Target, an IrrE N-terminal-like domain-containing protein from Selenomonadaceae: MRKNIKLRVKNLVNKYQTADPFALAKELDVNILYVPLPEKIRGILVRVLRKKTILLNDKLNYEAQKIVICHELGHVRMHWHAGYFFQHEGIYYSPARYECEANEFAIHLLNYSSDFIYDKDYILEVLAKENPNPYEVHKIINALMQIENI

Starting minibinder, 73 residues: SEELTEEDLDEIEEAMAKSNLPEFGELLMRKGFSKLQALFIIMLYIPVLKFLASQGNKRAARIYERHKREMQQ

Here is the predicted structure of the unmutated complex.
Amino acid sequence: MRKNIKLRVKNLVNKYQTADPFALAKELDVNILYVPLPEKIRGILVRVLRKKTILLNDKLNYEAQKIVICHELGHVRMHWHAGYFFQHEGIYYSPARYECEANEFAIHLLNYSSDFIYDKDYILEVLAKENPNPYEVHKIINALMQIENI
Amino acid sequence: SEELTEEDLDEIEEAMAKSNLPEFGELLMRKGFSKLQALFIIMLYIPVLKFLASQGNKRAARIYERHKREMQQ
């Protein structure tokens, strides 16, 4: 049976009594780590020791952060069996249908509140797939290594 | 083409915790990752382990320190 993504969003919001993606990430035990990612890479969902962490581009404005987090929460809720790294097919493994489902999840979650301010085309533009080339992979690794000063 | 199963993810998790880095890389390639993808995963998860350790995850701290020592050899 195909997923009823709208219903999954409704159930999630009702369970935690919020549609705020930052609050939902906390309720779902999903970490957010801000990383100076290359401009074209908005976010990477990783799973390490069964802990899910969103590596979020530290240059995103607040609204883009919300959109990206909603997309990644879609993967958290619906795709727990698939892929360690949810990205384009180049470096990461993520089936195209799972990306479409995560986009649909994000659209429903962002527009769940009474204030319908997000245009669908704008959401999809922010979530446009980007595949890091090997040089960008190197930049990601260097950015993560600089975090080790913590 | 193939999706990773829950059993695949469990094997990857166990290898991350218990295998040396060459063995972990070989497992990733058997699970369908290219050599470049496997290298990226290895290089990515180590800083994430350090981050988890900084948040109080003691298992992450032990594994991070072991892999850190391996990388220094």

The site spans a target strand bearing V46, R47 and V48, the adjoining L49–R50 loop, loop residues around Y84 and G90, and a largely hydrophobic helical face around I141 and L144. All structures and binding changes here are computed, with none measured. Each trial modifies the best design so far, called the parent sequence, and only improvements are carried forward.

## Trial 1: L36Y

Problem: Would ordering L36Y give me a better predicted binder than I have now?

Solution: No, an equivalent one. In binder helix 3, leucine grazes target P134, while the larger tyrosine rests against P134 and V137. The added contact brings no evident benefit.

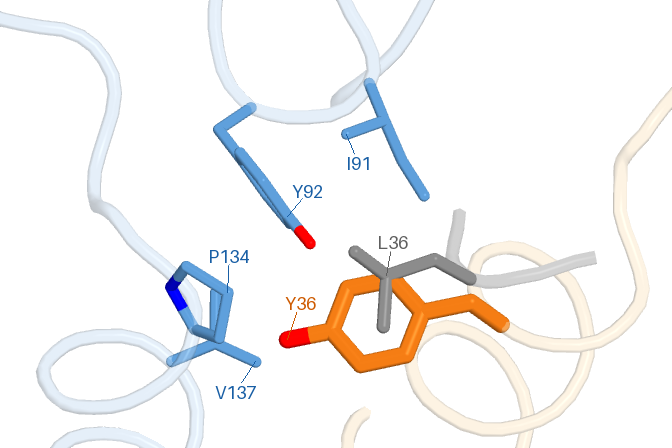
L36Y, with the old side chain gray, the new one orange, and target I91, Y92, P134 and V137 blue. Dashes in these pictures mark polar contacts in a single prediction; some don't hold up in repeat predictions, and the text doesn't count them.

## Trial 2: L4E and L44A

Problem: Do L4E and L44A weaken predicted binding?

Solution: Yes, they do. In helix 3, alanine loses leucine's packing against target V46 and scarcely reaches L144. The loop replacement L4E gives up a light touch on target A82. Lost hydrophobic packing is a plausible cause, though neither replacement is tested alone.

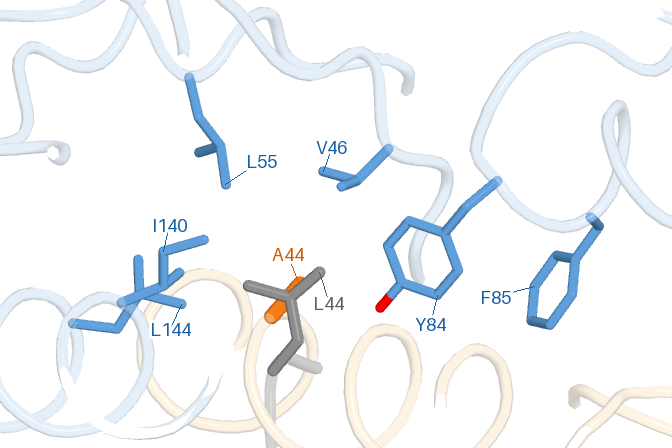
L44A among target V46, L55, I140 and L144.

## Trial 3: Y45N

Problem: Can Y45N be regarded as beneficial for modelled engagement of the target?

Solution: No, it is strongly detrimental in this parent sequence. The helix 3 tyrosine lies against target V48. With asparagine, the binder cannot be placed reliably, so there are no new contacts to explain the drop.

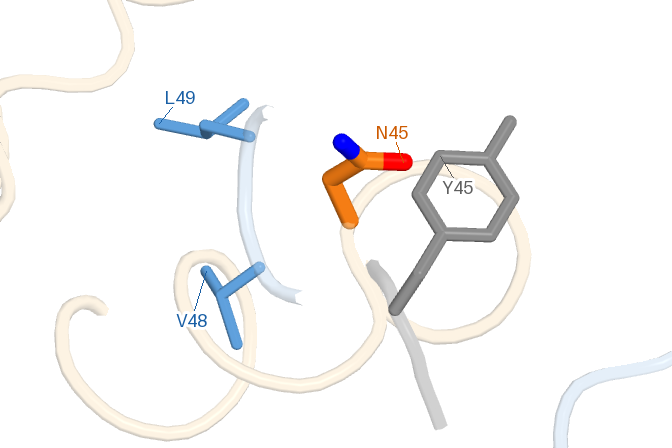
Y45N beside target V48 and L49.

## Trial 4: E13D

Problem: Is E13D neutral as far as predicted binding goes?

Solution: No, it's beneficial, and it joins the parent sequence. From helix 1, both acids hydrogen-bond to the backbone of target L49 and R50. Aspartate gives up a hydrogen bond to target Y84 but gains a salt bridge with R47. The shorter side chain probably positions its charge better for this basic patch.

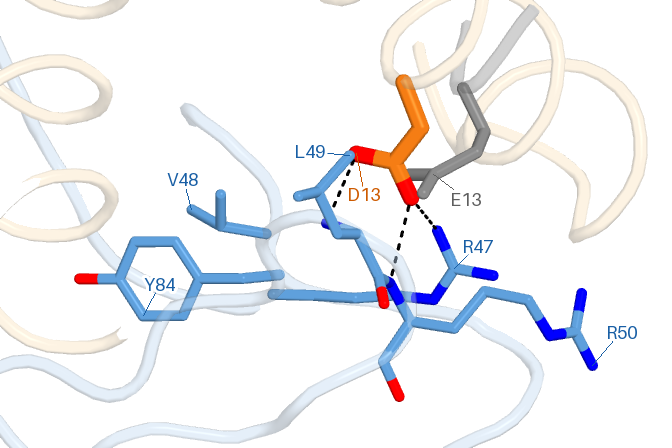
E13D with target R47, L49, R50 and Y84.

## Trial 5: L52S

Problem: Is L52S predicted to be favourable or unfavourable for binding?

Solution: Unfavourable. The helix 3 leucine sits against target V48 and K51, whereas serine makes no lasting contact. It seems too small and polar to cover that surface.

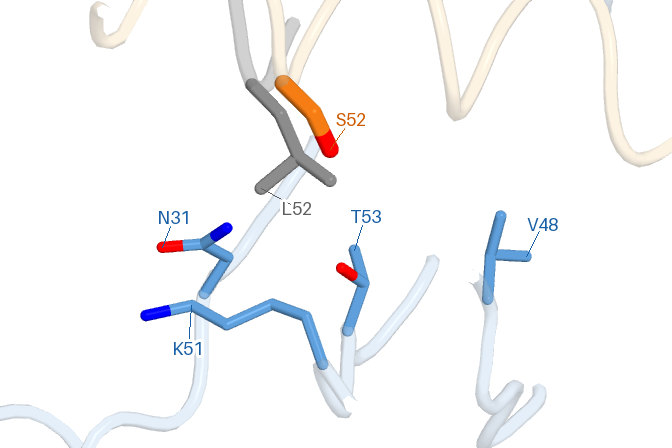
L52S near target V48, K51 and T53.

## Trial 6: L39K

Problem: Should I expect a better binder if I order L39K?

Solution: No, an equivalent one is predicted. Lysine loses the helix 3 leucine's contact with target I141, while binder E3 picks up packing against target Y98. This leucine appears dispensable.

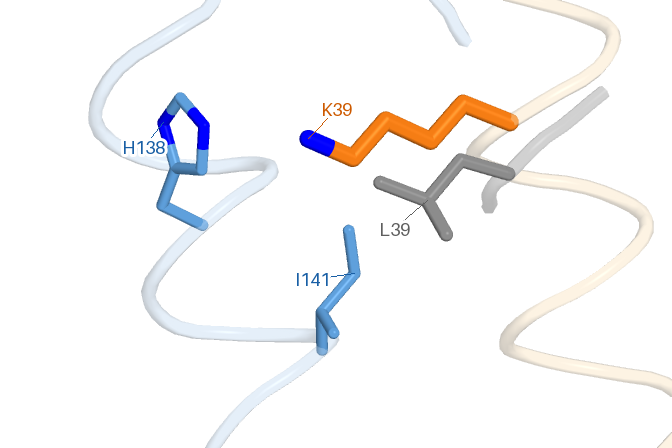
L39K beside target H138 and I141.

## Trial 7: I46P and F51Y

Problem: Do I46P and F51Y weaken computed binding?

Solution: No, it looks unaffected. Both lie in helix 3. Either ring at position 51 meets target N31 and L33, and position 46 goes from no stable contact to brushing target E148. Proline often strains a helix, but the pair shows no net cost.

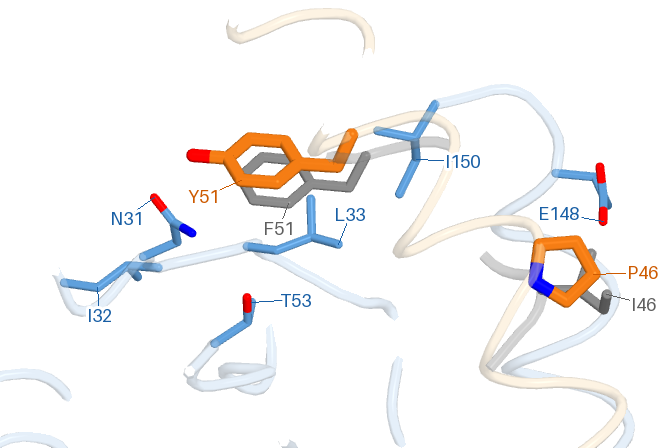
F51Y and I46P with target N31, L33 and E148.

## Trial 8: E2N

Problem: Can E2N be considered beneficial for predicted engagement?

Solution: No, it is inconsequential. This binder loop residue trades faint contacts with target F85 and Q87 for equally faint ones with F86 and Y93, so little seems to depend on its charge.

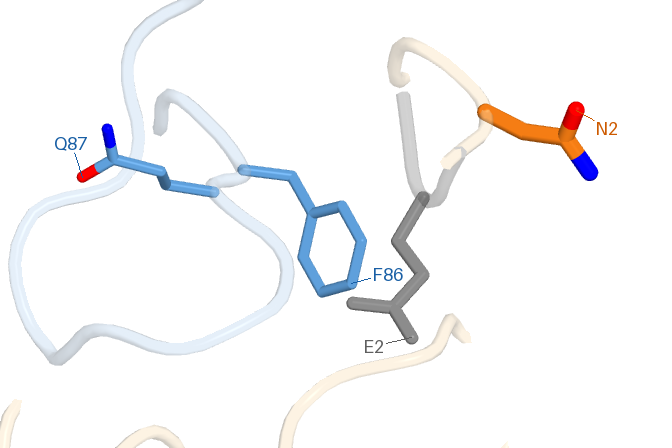
E2N near target F86 and Q87.

## Trial 9: V48Y

Problem: Is V48Y a neutral change for modelled binding?

Solution: No, it's severely detrimental. Binder V48, in helix 3, nestles against the target's own V48. Tyrosine leaves no dependable model of the complex, perhaps because its ring is too bulky to fit against the strand.

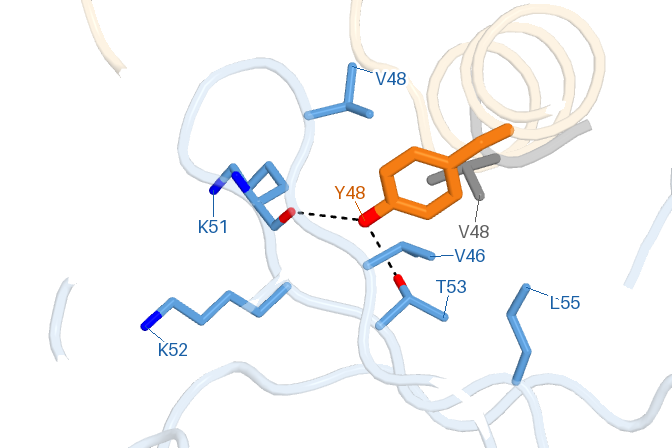
Binder V48Y facing target V46, V48, T53 and L55.

## Trial 10: D10L and Y64E

Problem: Are D10L and Y64E together favourable or unfavourable for predicted binding?

Solution: Unfavourable. In helix 1, D10 forms salt bridges with target R47 and R50, while leucine merely skims R50. In helix 4, Y64E loses a slight contact with target E148. The missing charge pairs may matter, but the two effects cannot be separated here.

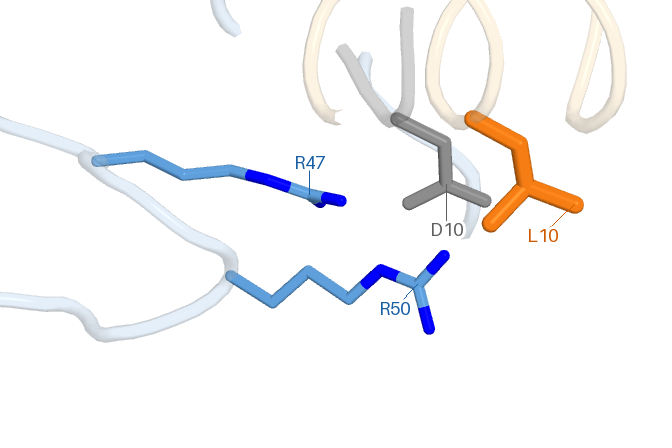
D10L beside target R47 and R50.

## Trial 11: D13R and A60G

Problem: Would ordering D13R with A60G give me a better predicted binder?

Solution: No, a far worse one, with no trustworthy bound arrangement. In the parent sequence, D13 pairs with target R47, and A60 in helix 4 lightly touches target L49. Arginine could be repelled by the basic patch and glycine could loosen its helix; either or both may be responsible.

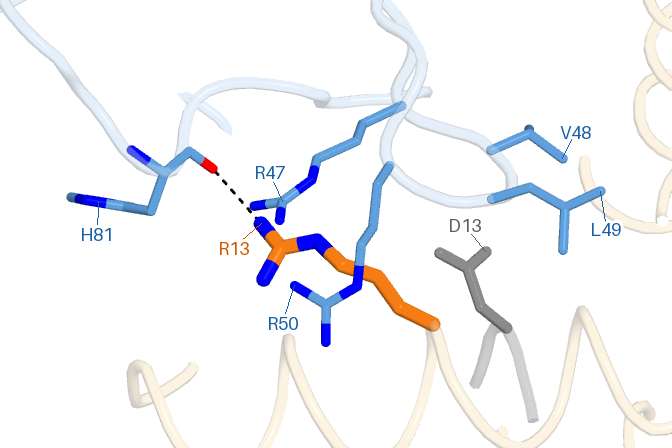
D13R near target R47, L49 and R50.

## Trial 12: N20S and Q37G

Problem: Do N20S and Q37G weaken modelled binding?

Solution: No, they strengthen it, and both are carried forward. Binder loop position 20 has no persistent target contact before or after. In helix 3, Q37 hydrogen-bonds to the target's H88 backbone and leans on E89, whereas glycine just brushes target G90 and I91. Nearby, binder S34 gains a backbone-to-backbone hydrogen bond with target G90. Removing the side chain may let the backbones approach, although Q37G is not tested alone.

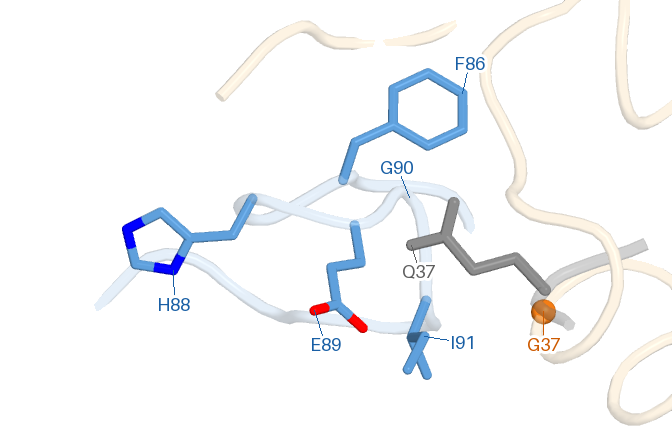
Q37G by target H88, E89, G90 and I91.

## Trial 13: G32R and M71V

Problem: Can G32R and M71V be regarded as beneficial for computed engagement?

Solution: No, they are detrimental. Arginine loses the loop glycine's light touch on target G90, and valine in helix 4 loses methionine's packing against target I150. Binder S34's backbone bond to G90 also disappears. Either replacement could account for the decline.

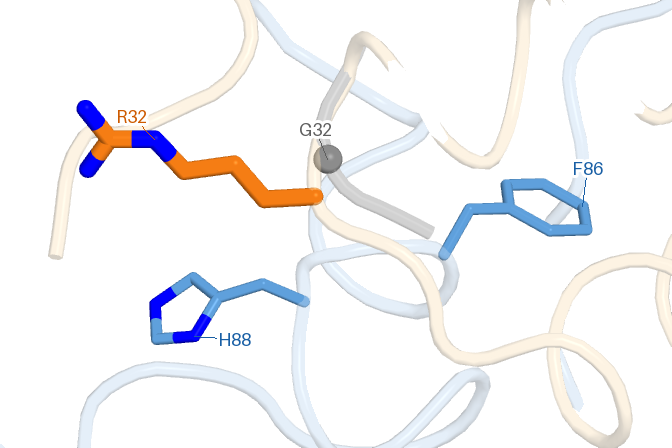
G32R near target F86 and H88.

## Trial 14: Q72Y

Problem: Is Q72Y neutral as far as predicted binding goes?

Solution: Yes, neutral. Tyrosine in helix 4 keeps glutamine's hydrogen bond to the target's N149 backbone, adds one to the E148 backbone and rests on N149. Binder M16 meanwhile loses contact with target L49, possibly offsetting the gain.

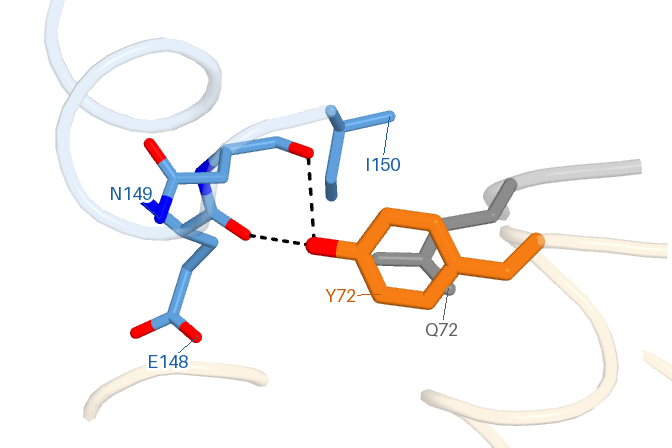
Q72Y with target E148, N149 and I150.

## Trial 15: V48M and M71L

Problem: Are V48M and M71L expected to be favourable or unfavourable for binding?

Solution: Unfavourable. Valine touches target V48 and T53, and methionine also reaches V46, L55 and L144. However, the binder shifts and loses its S34 backbone bond to target G90, while M71L loses contact with target I150. Crowding at position 48, shorter reach at 71, or both may outweigh the extra packing.

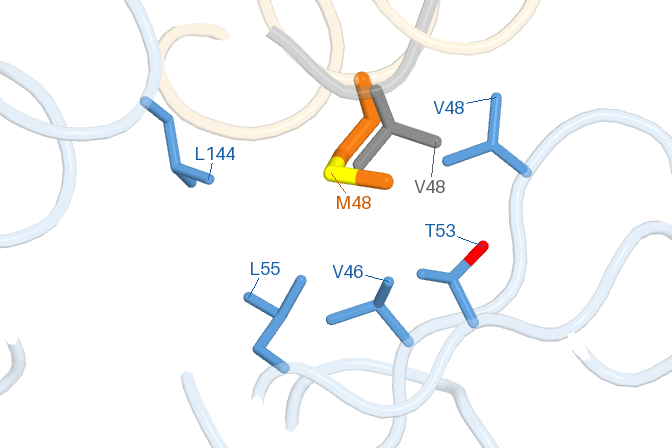
Binder V48M, with the old binder overlaid on the new pose, among target V46, V48, T53, L55 and L144.

## Trial 16: M43L

Problem: Would ordering M43L give me a better binder, according to the predictions?

Solution: No, a worse one. From helix 3, methionine spans target I141, L144 and M145, but leucine retains only I141. A longer, flexible side chain seems to suit this hydrophobic face better than a branched one.

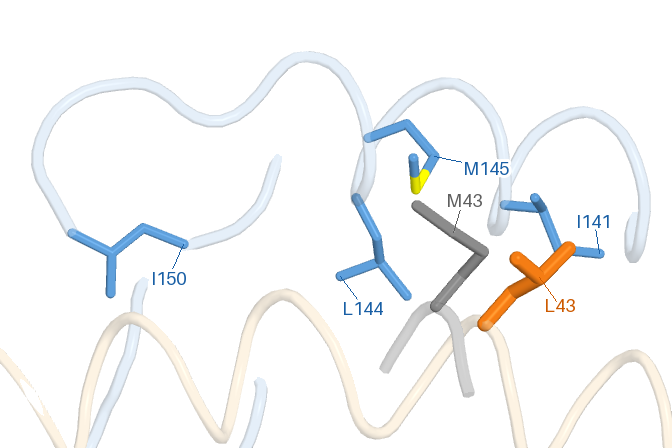
M43L facing target I141, L144, M145 and I150.

## Trial 17: D10W

Problem: Does D10W weaken predicted binding?

Solution: Yes, it does. Tryptophan lies against target R50 but forfeits the salt bridges to R47 and R50, and binder D13 loses its hydrogen bonds to the target loop. As the variant containing D10L also suggests, nonpolar contact appears a poor substitute for charge here.

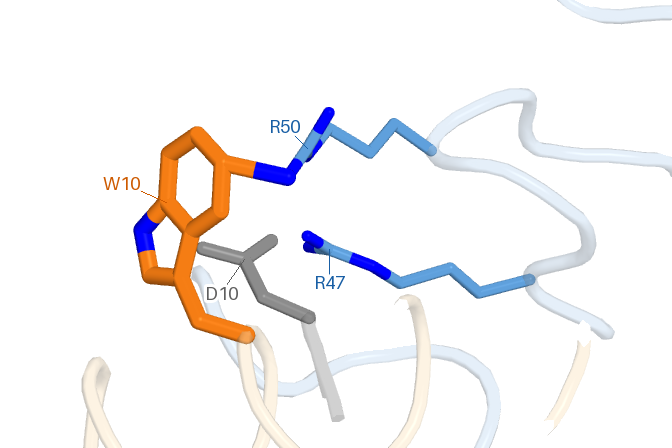
D10W beside target R47 and R50.

## Trial 18: Y45N

Problem: In the current parent sequence, can Y45N be regarded as beneficial for modelled engagement?

Solution: Yes, it is beneficial, and it is kept. Asparagine preserves contact with target V48 but loses tyrosine's hydrogen bond to the R47 backbone. Elsewhere, binder K68 gains a salt bridge with target E148, and binder Q72 settles against target I150. The same replacement fares far worse in trial 3, before E13D, N20S and Q37G, so its effect evidently depends on the surrounding sequence. The local contacts do not explain the reversal.

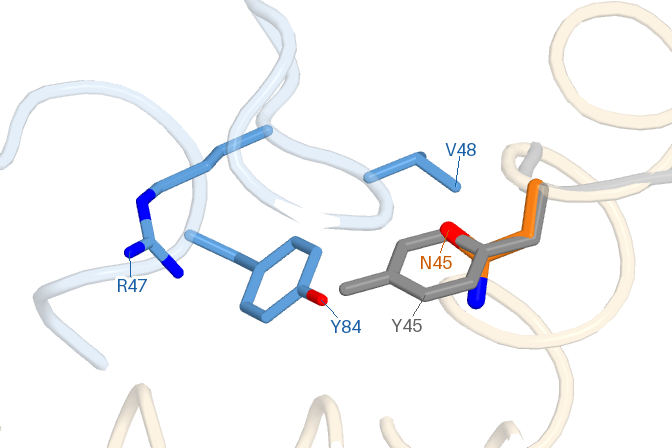
Y45N with target R47, V48 and Y84.

## The best design and what the target favours

The best design carries E13D, N20S, Q37G and Y45N, and is predicted to bind far better than the start: SEELTEEDLDEIDEAMAKSSLPEFGELLMRKGFSKLGALFIIMLNIPVLKFLASQGNKRAARIYERHKREMQQ

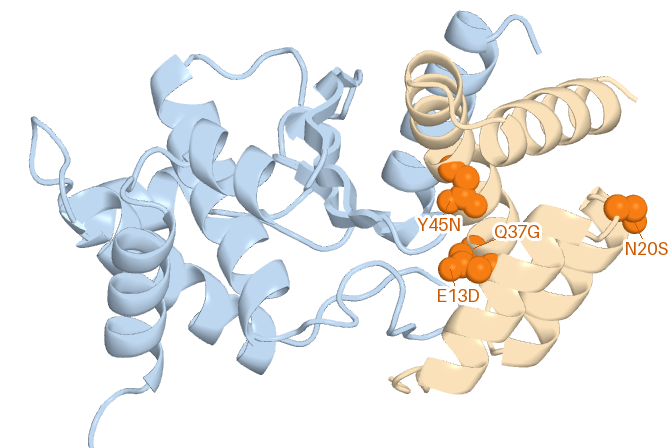
The final complex, with the target pale blue, the binder pale orange and the side chains changed from the start as orange spheres.

The predictions favour aspartates at binder positions 10 and 13, facing the target's R47 and R50 patch. Along helix 3 they favour fitted hydrophobic side chains: methionine at 43, leucine at 52, compact valine at 48 and probably leucine at 44. Paired replacements also point, less firmly, to glycine at 37 beside the target's G90 loop and methionine at 71 against target I150. Asparagine at 45 helps only in the later background.

They argue against nonpolar or positive residues in place of the two aspartates, extra bulk at binder position 48, and trimming the hydrophobic side chains named above. Added contact alone, as with tyrosine at 36 or 72, brings no predicted gain.